# Side-chain edits in a minibinder directed at a CheW-like domain

The target is a bacterial CheW-like domain-containing protein, and the sequence used here may represent a single domain of it.

Target sequence: MSITSPFKLLQALDANCRKNASGLPVNKSVVDEWTGIGFKINGIPLLTKMDEVTEILPLPETVRVPGVKHWVRGLANVRGNLMPVLDMNAFLFGQDTKLRKEIRILIINQMGLVAGLLVDEVYGLRRFKPEECRDEIDPGAGPVRDYLSGTFVDQIQRWNVFSIDKLVNTEQFIRVV

The starting minibinder, of 78 residues: DDDDDDLRDFLRDRDDDDDDDDRYERALRMIKKEKRKIERIIRRNGGKFARRYRRNIKFMDAFAEAVREELRRRRRRR

Predicted starting complex, target first:
Amino acid sequence: MSITSPFKLLQALDANCRKNASGLPVNKSVVDEWTGIGFKINGIPLLTKMDEVTEILPLPETVRVPGVKHWVRGLANVRGNLMPVLDMNAFLFGQDTKLRKEIRILIINQMGLVAGLLVDEVYGLRRFKPEECRDEIDPGAGPVRDYLSGTFVDQIQRWNVFSIDKLVNTEQFIRVV
Amino acid sequence: DDDDDDLRDFLRDRDDDDDDDDRYERALRMIKKEKRKIERIIRRNGGKFARRYRRNIKFMDAFAEAVREELRRRRRRR
Repeated sequence: MSITSPFKLLQALDANCRKNASGLPVNKSVVDEWTGIGFKINGIPLLTKMDEVTEILPLPETVRVPGVKHWVRGLANVRGNLMPVLDMNAFLFGQDTKLRKEIRILIINQMGLVAGLLVDEVYGLRRFKPEECRDEIDPGAGPVRDYLSGTFVDQIQRWNVFSIDKLVNTEQFIRVV
Repeated sequence: DDDDDDLRDFLRDRDDDDDDDDRYERALRMIKKEKRKIERIIRRNGGKFARRYRRNIKFMDAFAEAVREELRRRRRRR
């Protein structure tokens, strides 16, 4: 069934990907490329370092919890573990992620938090060469700007590097009630 | 097939509009079970796992309190 397709992507995510991706993308020698996961929030293409995401899954059934912040979609069972599902559109833009077949959760395990981040779509692995690196922040980034750690531009579009580490260290995000 | 059966029942949603309080009480039990599971993992595996789950424990505590507060509010209205 198609449910197992995200698991194949997760196996690629577990590959020992490009080392030196702990911060901003770097302009390095020809032997190094930067590898990340391409995804979308509110029409904005984003990248996250491959090691910041442990799994990518379709949205599982979630149960709402009363009295929590509006970006807390609820609790979901992921392989026998109950974890929060946090809606990134709701957190960043104030409106729930639209439920379409393309939506995914990014399972994170960062800074003492195991959770699912609900996003519009996941494009899969993206690789970049050092000459594609840019210092500038995408002017169209809007609310995601505080979480960016770098930018890549390819022939088609700009990709902002979204830092899960910055996100989970943000008090506004962590205060779920 | 033990702790997971209760979790599956919770997530399956028993759709009785008259029993929202029962759903919240079940949610509290499931949150408590998850917290205990995490605490057990921490005890068995040591401080690395305490750091790995520290925010999840805080989230579970916050969620349980939110559910309790909603139950108190609903009981006052009755």

The site combines strands, loops and helical segments. Much of it is nonpolar, including target Val65, Pro66, Leu75, Leu82, Pro84, Leu113, Val114, Ile174 and Val176, while backbone groups around Gly80 and Gly112 offer hydrogen-bond partners. The starting binder meets this surface mainly through its second and third helices. No experiments inform this account, and all structures and effects on binding are computational predictions. Each trial alters the template, the best design so far, and is judged against it. Edits always refer to binder positions.

(1) With N56W, the binder may well bind the target far less avidly. Asn56, on helix 3, lies against target Leu113 and Val114 and hydrogen-bonds to the backbone at Gly112 and Val114. The variant cannot be placed reliably on the target, perhaps because an indole is too bulky for a position so close to the target's main chain. The starting design remains the template.

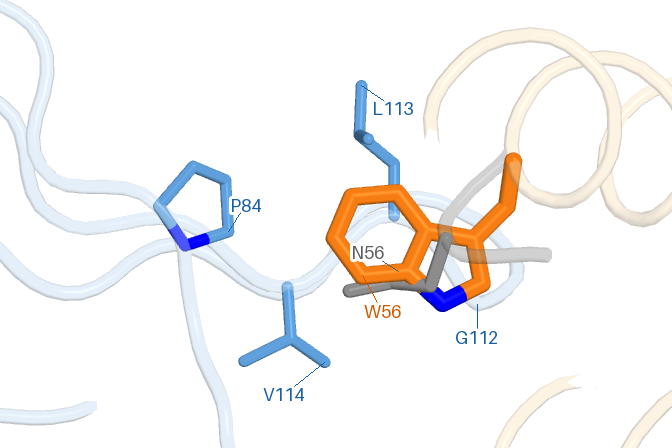
N56W beside target Pro84, Gly112, Leu113 and Val114, with the old side chain in gray, the new one in orange and target residues in blue. In every panel, a dashed line is a polar contact in that particular model; the discussion ignores those that don't recur across predictions.

(2) For E34K, the predicted verdict is a large loss. Glu34, on helix 2, rests against target Asn81 and Leu82 and hydrogen-bonds to the Leu82 backbone, whereas lysine only grazes Leu82. The binder shifts, and although it finds new contacts elsewhere, its Lys37 loses a bond to target Gly80. Replacing a hydrogen-bond acceptor with a positive charge, one turn from Lys37, plausibly unsettles this polar patch.

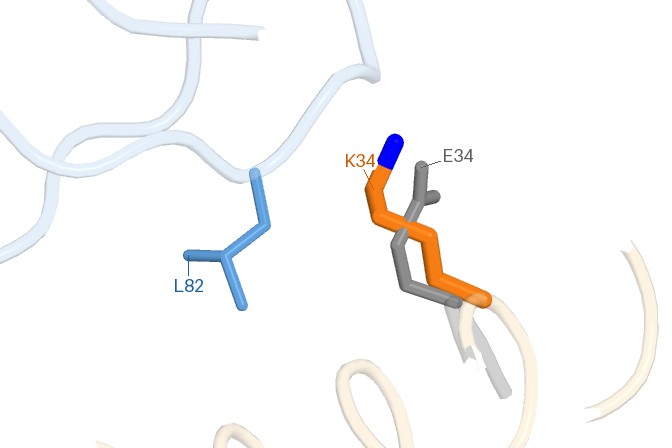
E34K near target Leu82, with the old binder laid onto the new pose.

(3) Modeling suggests that, upon L7V/M30Q/R52Q, the binder loses much of its affinity. On helix 1, the shorter Val7 gives up leucine's contact with target Asn77. Gln52 only skims target Asn109, against which arginine was seated, and position 30 stays at the margin of target Leu82. Either weakened contact could matter, but the trial does not separate them.

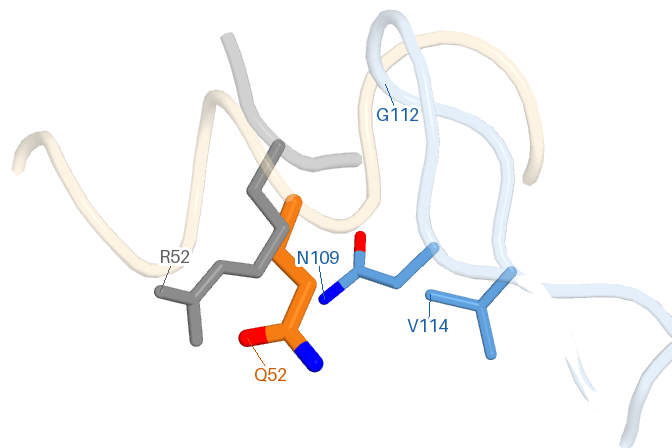
R52Q with target Asn109, Gly112 and Val114.

(4) In the L7T/R55K/N56E variant, the binder's predicted hold on the target is weaker. Thr7 no longer reaches target Asn77. Arg55 lay along target Gly112, Leu113 and Ile174 and bonded to the Val168 backbone, while Lys55 here only bonds to the Met111 backbone. Glu56 loses target Leu113 and the hydrogen bond to Val114. A new contact between binder Met60 and target Leu82 apparently cannot offset these combined losses.

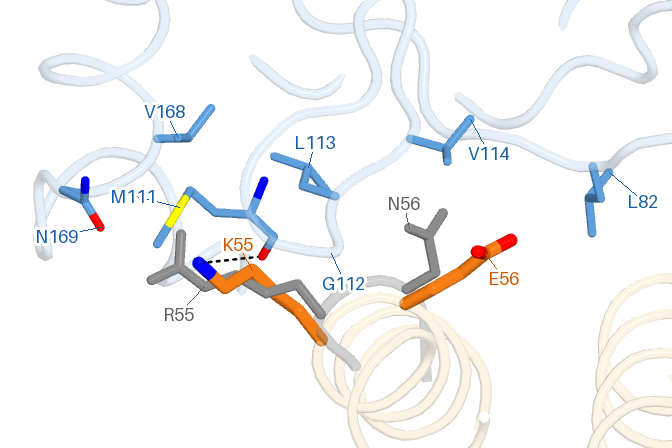
R55K and N56E among target Met111, Gly112, Leu113, Val114 and Val168.

(5) With E34R/R54A/A66S, the binder is expected to bind less avidly. Arg34 preserves the contacts with target Asn81 and Leu82 and adds a hydrogen bond to Asn81. Ala54 forms a main-chain bond with target Gly112, and Ser66 sits against target Gly67 as alanine did. The contacts therefore do not explain the decline.

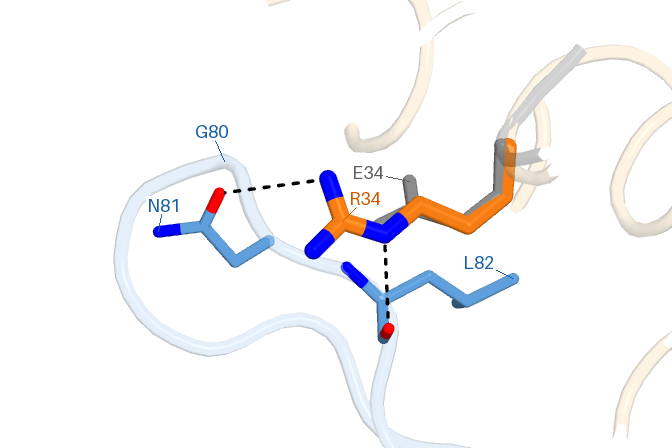
E34R beside target Gly80, Asn81 and Leu82.

(6) The computed verdict on M60L is neutral. Met60, on helix 3, lightly brushes target Leu75 and Pro84, and leucine brushes Leu82 instead. Binder Arg52 leaves target Asn109 without evident cost. One nonpolar side chain seems able to stand in for another here, and the template is kept.

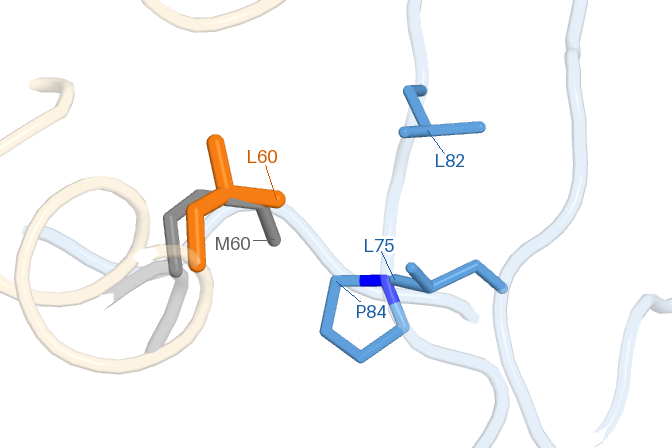
M60L with target Leu75, Leu82 and Pro84.

(7) Upon R52Y/R55K/N56E, modeling suggests a steep fall in affinity. Tyr52 loses the contact with target Asn109. Lys55 keeps arginine's contacts with target Gly112, Leu113 and Ile174, bonding to the backbone of Met111 in place of Val168. Glu56 retains its hydrogen bonds but again loses target Leu113. The overlap with trial 4 casts suspicion on the shared edits without isolating either.

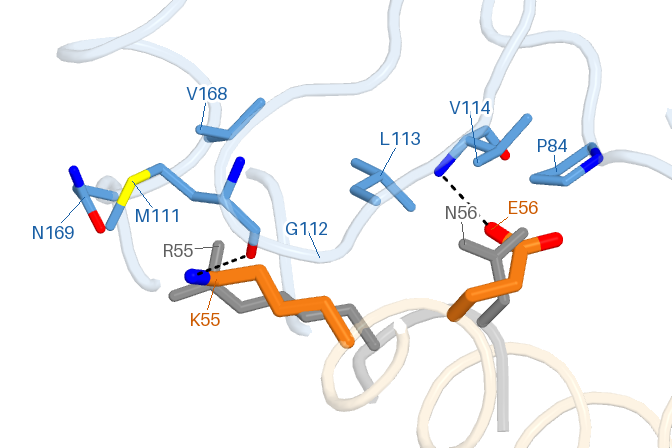
R55K and N56E with target Pro84, Met111, Gly112, Leu113, Val114 and Val168.

(8) In the E70L variant, the modeled hold on the target is far weaker. Glu70, on helix 3, lies against target Pro66, and with leucine no dependable binding geometry emerges. Although proline is a nonpolar partner, this position at the edge of the site may need a side chain whose tip is comfortable in water.

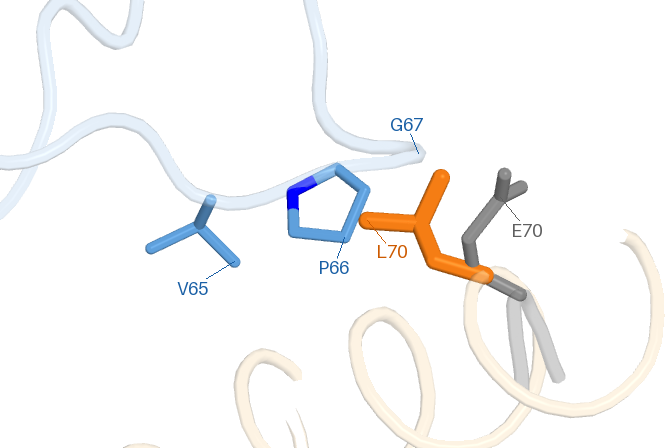
E70L near target Val65, Pro66 and Gly67, with the variant laid onto the earlier design's pose.

(9) With E70Q, the binder is predicted to bind much as before. Glutamine maintains the contact with target Pro66 and extends it to Gly67. Taken with the leucine result, this suggests that the charge is dispensable, whereas polarity or glutamate's shape matters. The template retains Glu70.

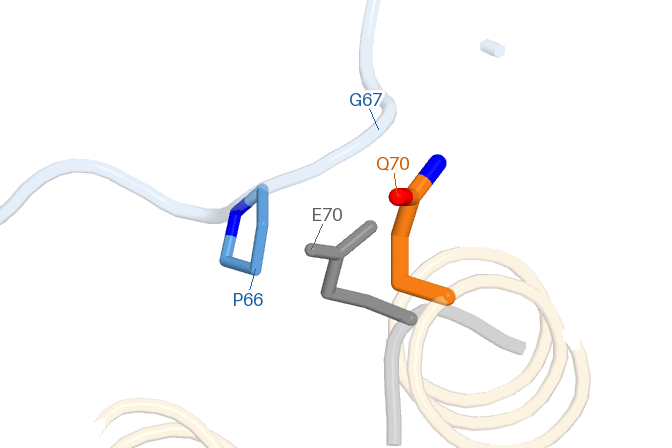
E70Q beside target Pro66 and Gly67.

(10) For I31V, the predicted verdict is a loss. Ile31, on helix 2, presses against target Leu75, which valine scarcely reaches. Both residues are nonpolar and branched at the beta carbon, so the likely cause is looser packing from the removal of a single carbon.

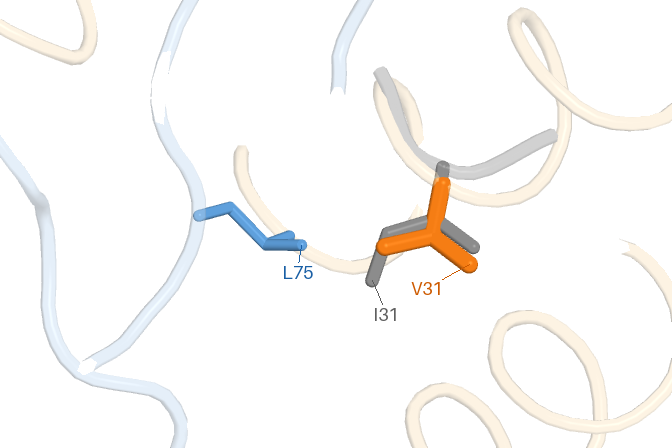
I31V opposite target Leu75.

(11) Modeling suggests that, upon R52Y alone, the binder loses affinity. Tyrosine lies against target Asn109 just as arginine does, so the contacts offer no clear reason. The result does indicate that this edit may have contributed to the loss in trial 7.

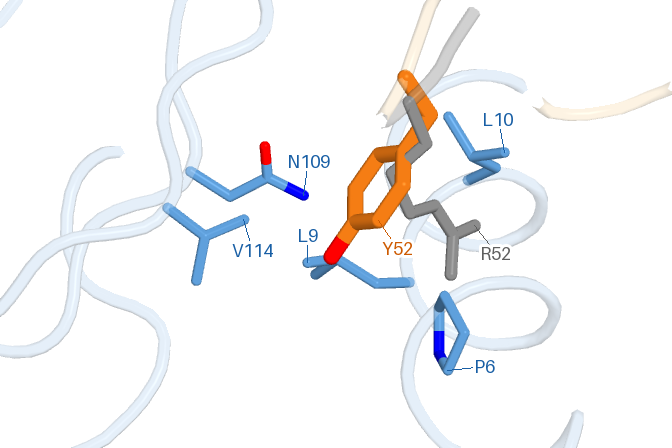
R52Y with target Pro6, Leu9, Leu10, Asn109 and Val114, with the old binder laid onto the new pose.

(12) In the M60E variant, the binder's computed hold is much weaker. Methionine makes only glancing contact with target Leu75 and Pro84, yet glutamate leaves the binder without a credible placement. Since leucine is tolerated, the probable cost is that of stripping water from a carboxylate beside nonpolar residues. Even a lightly engaged position can thus restrict the choice of side chain.

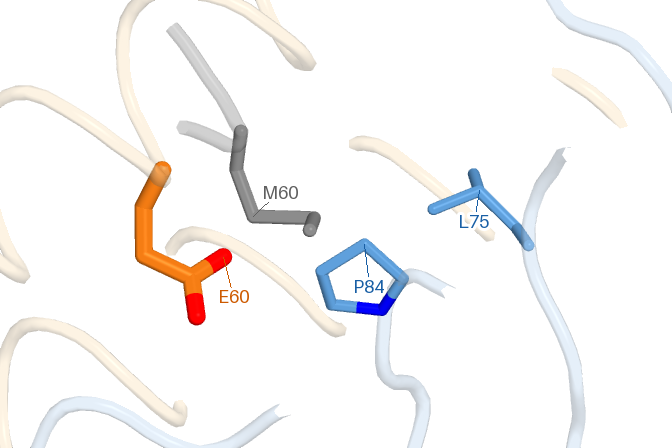
M60E near target Leu75 and Pro84.

(13) With Y24W, the binder is expected to bind about as avidly as before. Either ring, projecting from helix 2, rests on target Pro66. Aromatic faces commonly pair well with proline, and the larger indole appears to add nothing, so Tyr24 stays.

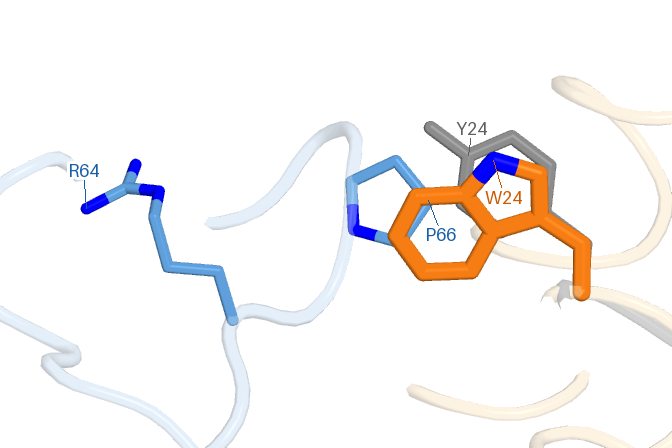
Y24W beside target Arg64 and Pro66.

(14) The computed verdict on E34N is a heavy loss. Glutamate engages target Asn81 and Leu82, while the asparagine variant has no well-defined bound arrangement. A shorter, neutral side chain may fail to reach the Leu82 backbone, and it would also forgo any charge pairing within this strongly basic helix.

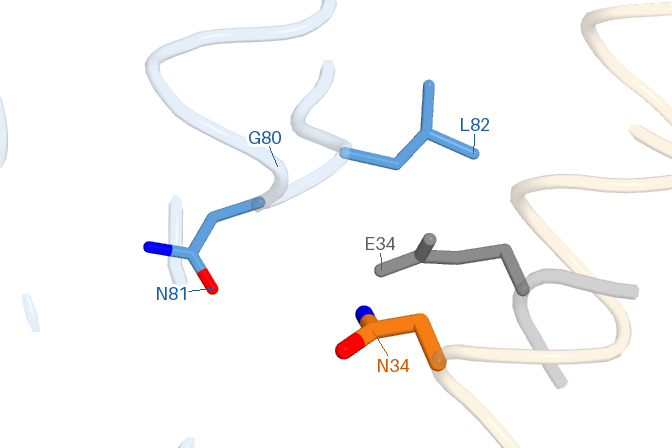
E34N with target Gly80, Asn81 and Leu82.

(15) Modeling suggests that, upon R55K alone, the binder gains affinity. Lysine keeps the main-chain bond to target Gly112 and the packing against Gly112, Leu113 and Ile174. It trades arginine's hydrogen bond to the Val168 backbone for packing against that residue, and adds a bond to the Met111 backbone. The slimmer side chain may fit better between the target's loop and helix. By inference, the losses in trials 4 and 7 arose from the accompanying edits or from their combination with lysine. This variant becomes the template.

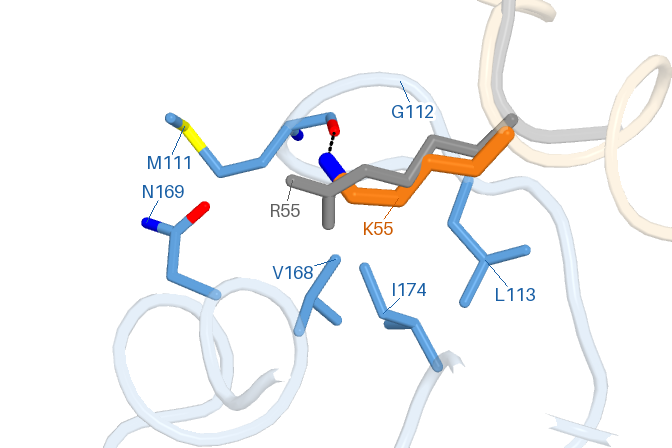
R55K among target Met111, Gly112, Leu113, Val168, Asn169 and Ile174.

(16) In the N56Q variant, the predicted hold is weaker than that of the new template. Glutamine still bonds to the backbone of target Val114 but loses contact with Leu113. Some new hydrogen bonds form, yet binder Arg52, Tyr53 and Arg54 lose their respective contacts with target Asn109, Val114 and Gly112. An extra methylene seems enough to disturb this stretch, consistent with the results for the larger tryptophan and glutamate.

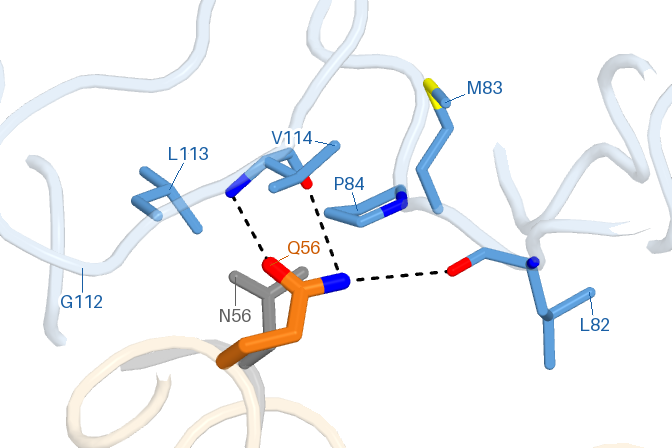
N56Q with target Leu82, Pro84, Gly112, Leu113 and Val114.

(17) With M30L/E34D/F59D, the binder is predicted to bind far less avidly. In the template, Phe59 nestles among target Pro84, Leu86, Leu113, Ile174 and Val176, Glu34 bonds to target Leu82, and Met30 grazes that same leucine. No trustworthy complex is obtained for the variant. A charge in the nonpolar pocket is an obvious suspect, but shortening the sensitive Glu34 could also be responsible, and the edits cannot be disentangled.

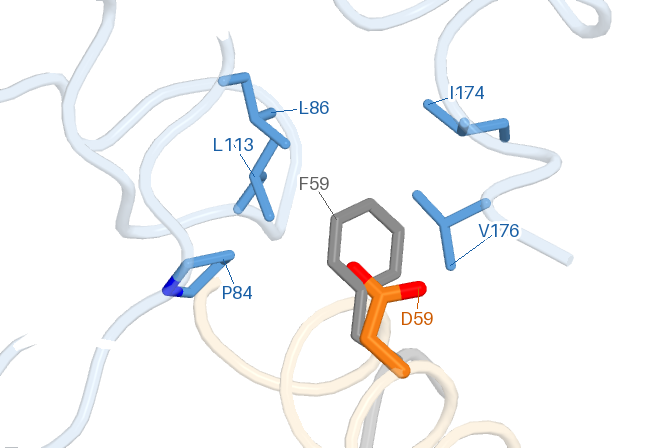
F59D among target Pro84, Leu86, Leu113, Ile174 and Val176, with the variant laid onto the earlier design's pose.

(18) For A27V/K58R/V67T, the predicted verdict is a gain. Ala27 and Lys58 had no persistent contact with the target. Val27 now lightly meets target Val63, Arg64, Val65 and Leu75, Arg58 just reaches Ile174, and Thr67 keeps valine's place on Pro66. Elsewhere, binder Arg23 settles against target Val63 and bonds to the Arg64 backbone, and binder Met60 meets target Leu82, while Arg52 parts from target Asn109. Closer seating of helix 2 may explain the improvement, although no single edit can be credited. All three are carried forward.

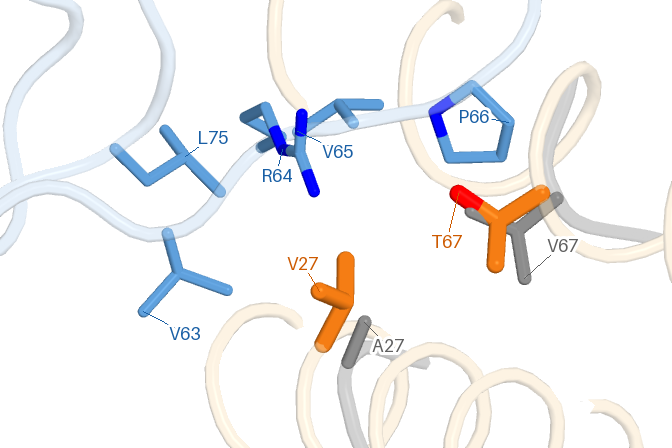
V67T and A27V with target Val63, Arg64, Val65, Pro66 and Leu75.

The best design overall carries A27V/R55K/K58R/V67T. It is predicted to bind far better than the starting design, and its interface is modeled with confidence.

Final sequence: DDDDDDLRDFLRDRDDDDDDDDRYERVLRMIKKEKRKIERIIRRNGGKFARRYRKNIRFMDAFAEATREELRRRRRRR

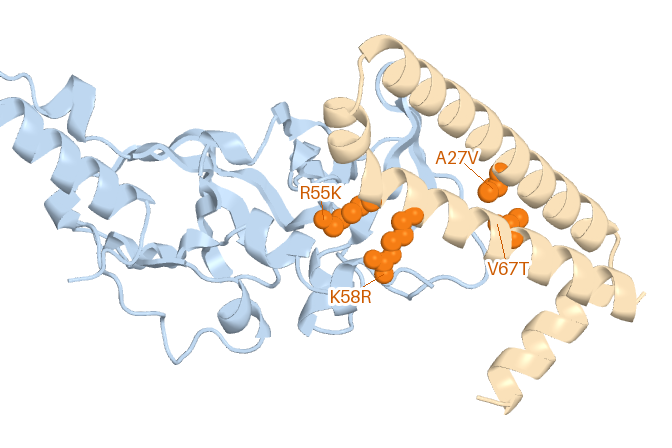
The whole final complex, with the target in pale blue, the binder in pale orange and the side chains that differ from the start as orange spheres.

The predictions favor a binder with a nonpolar center on helix 3. Phe59 covers target Pro84, Leu113, Ile174 and Val176, while Phe63, never edited, reaches Val65, Val68, Val72 and Leu75. Beside them, binder position 60 accepts methionine or leucine, and position 31 does better with isoleucine than valine. Along the target backbone from Met111 to Val114, the preferred pair is lysine at 55, the only improvement isolated by a single edit, and a compact asparagine at 56. A second polar anchor joins binder Glu34 and Lys37 to target Gly80, Asn81 and Leu82.

Around target Pro66, the models accept tyrosine or tryptophan at 24 and glutamate or glutamine at 70. Val27, Arg58 and Thr67 are favored as a group. The predictions argue against enlarging residue 56, replacing Glu34, placing tyrosine at 52 or leucine at 70, and introducing a carboxylate at 60 or, less certainly, at 59.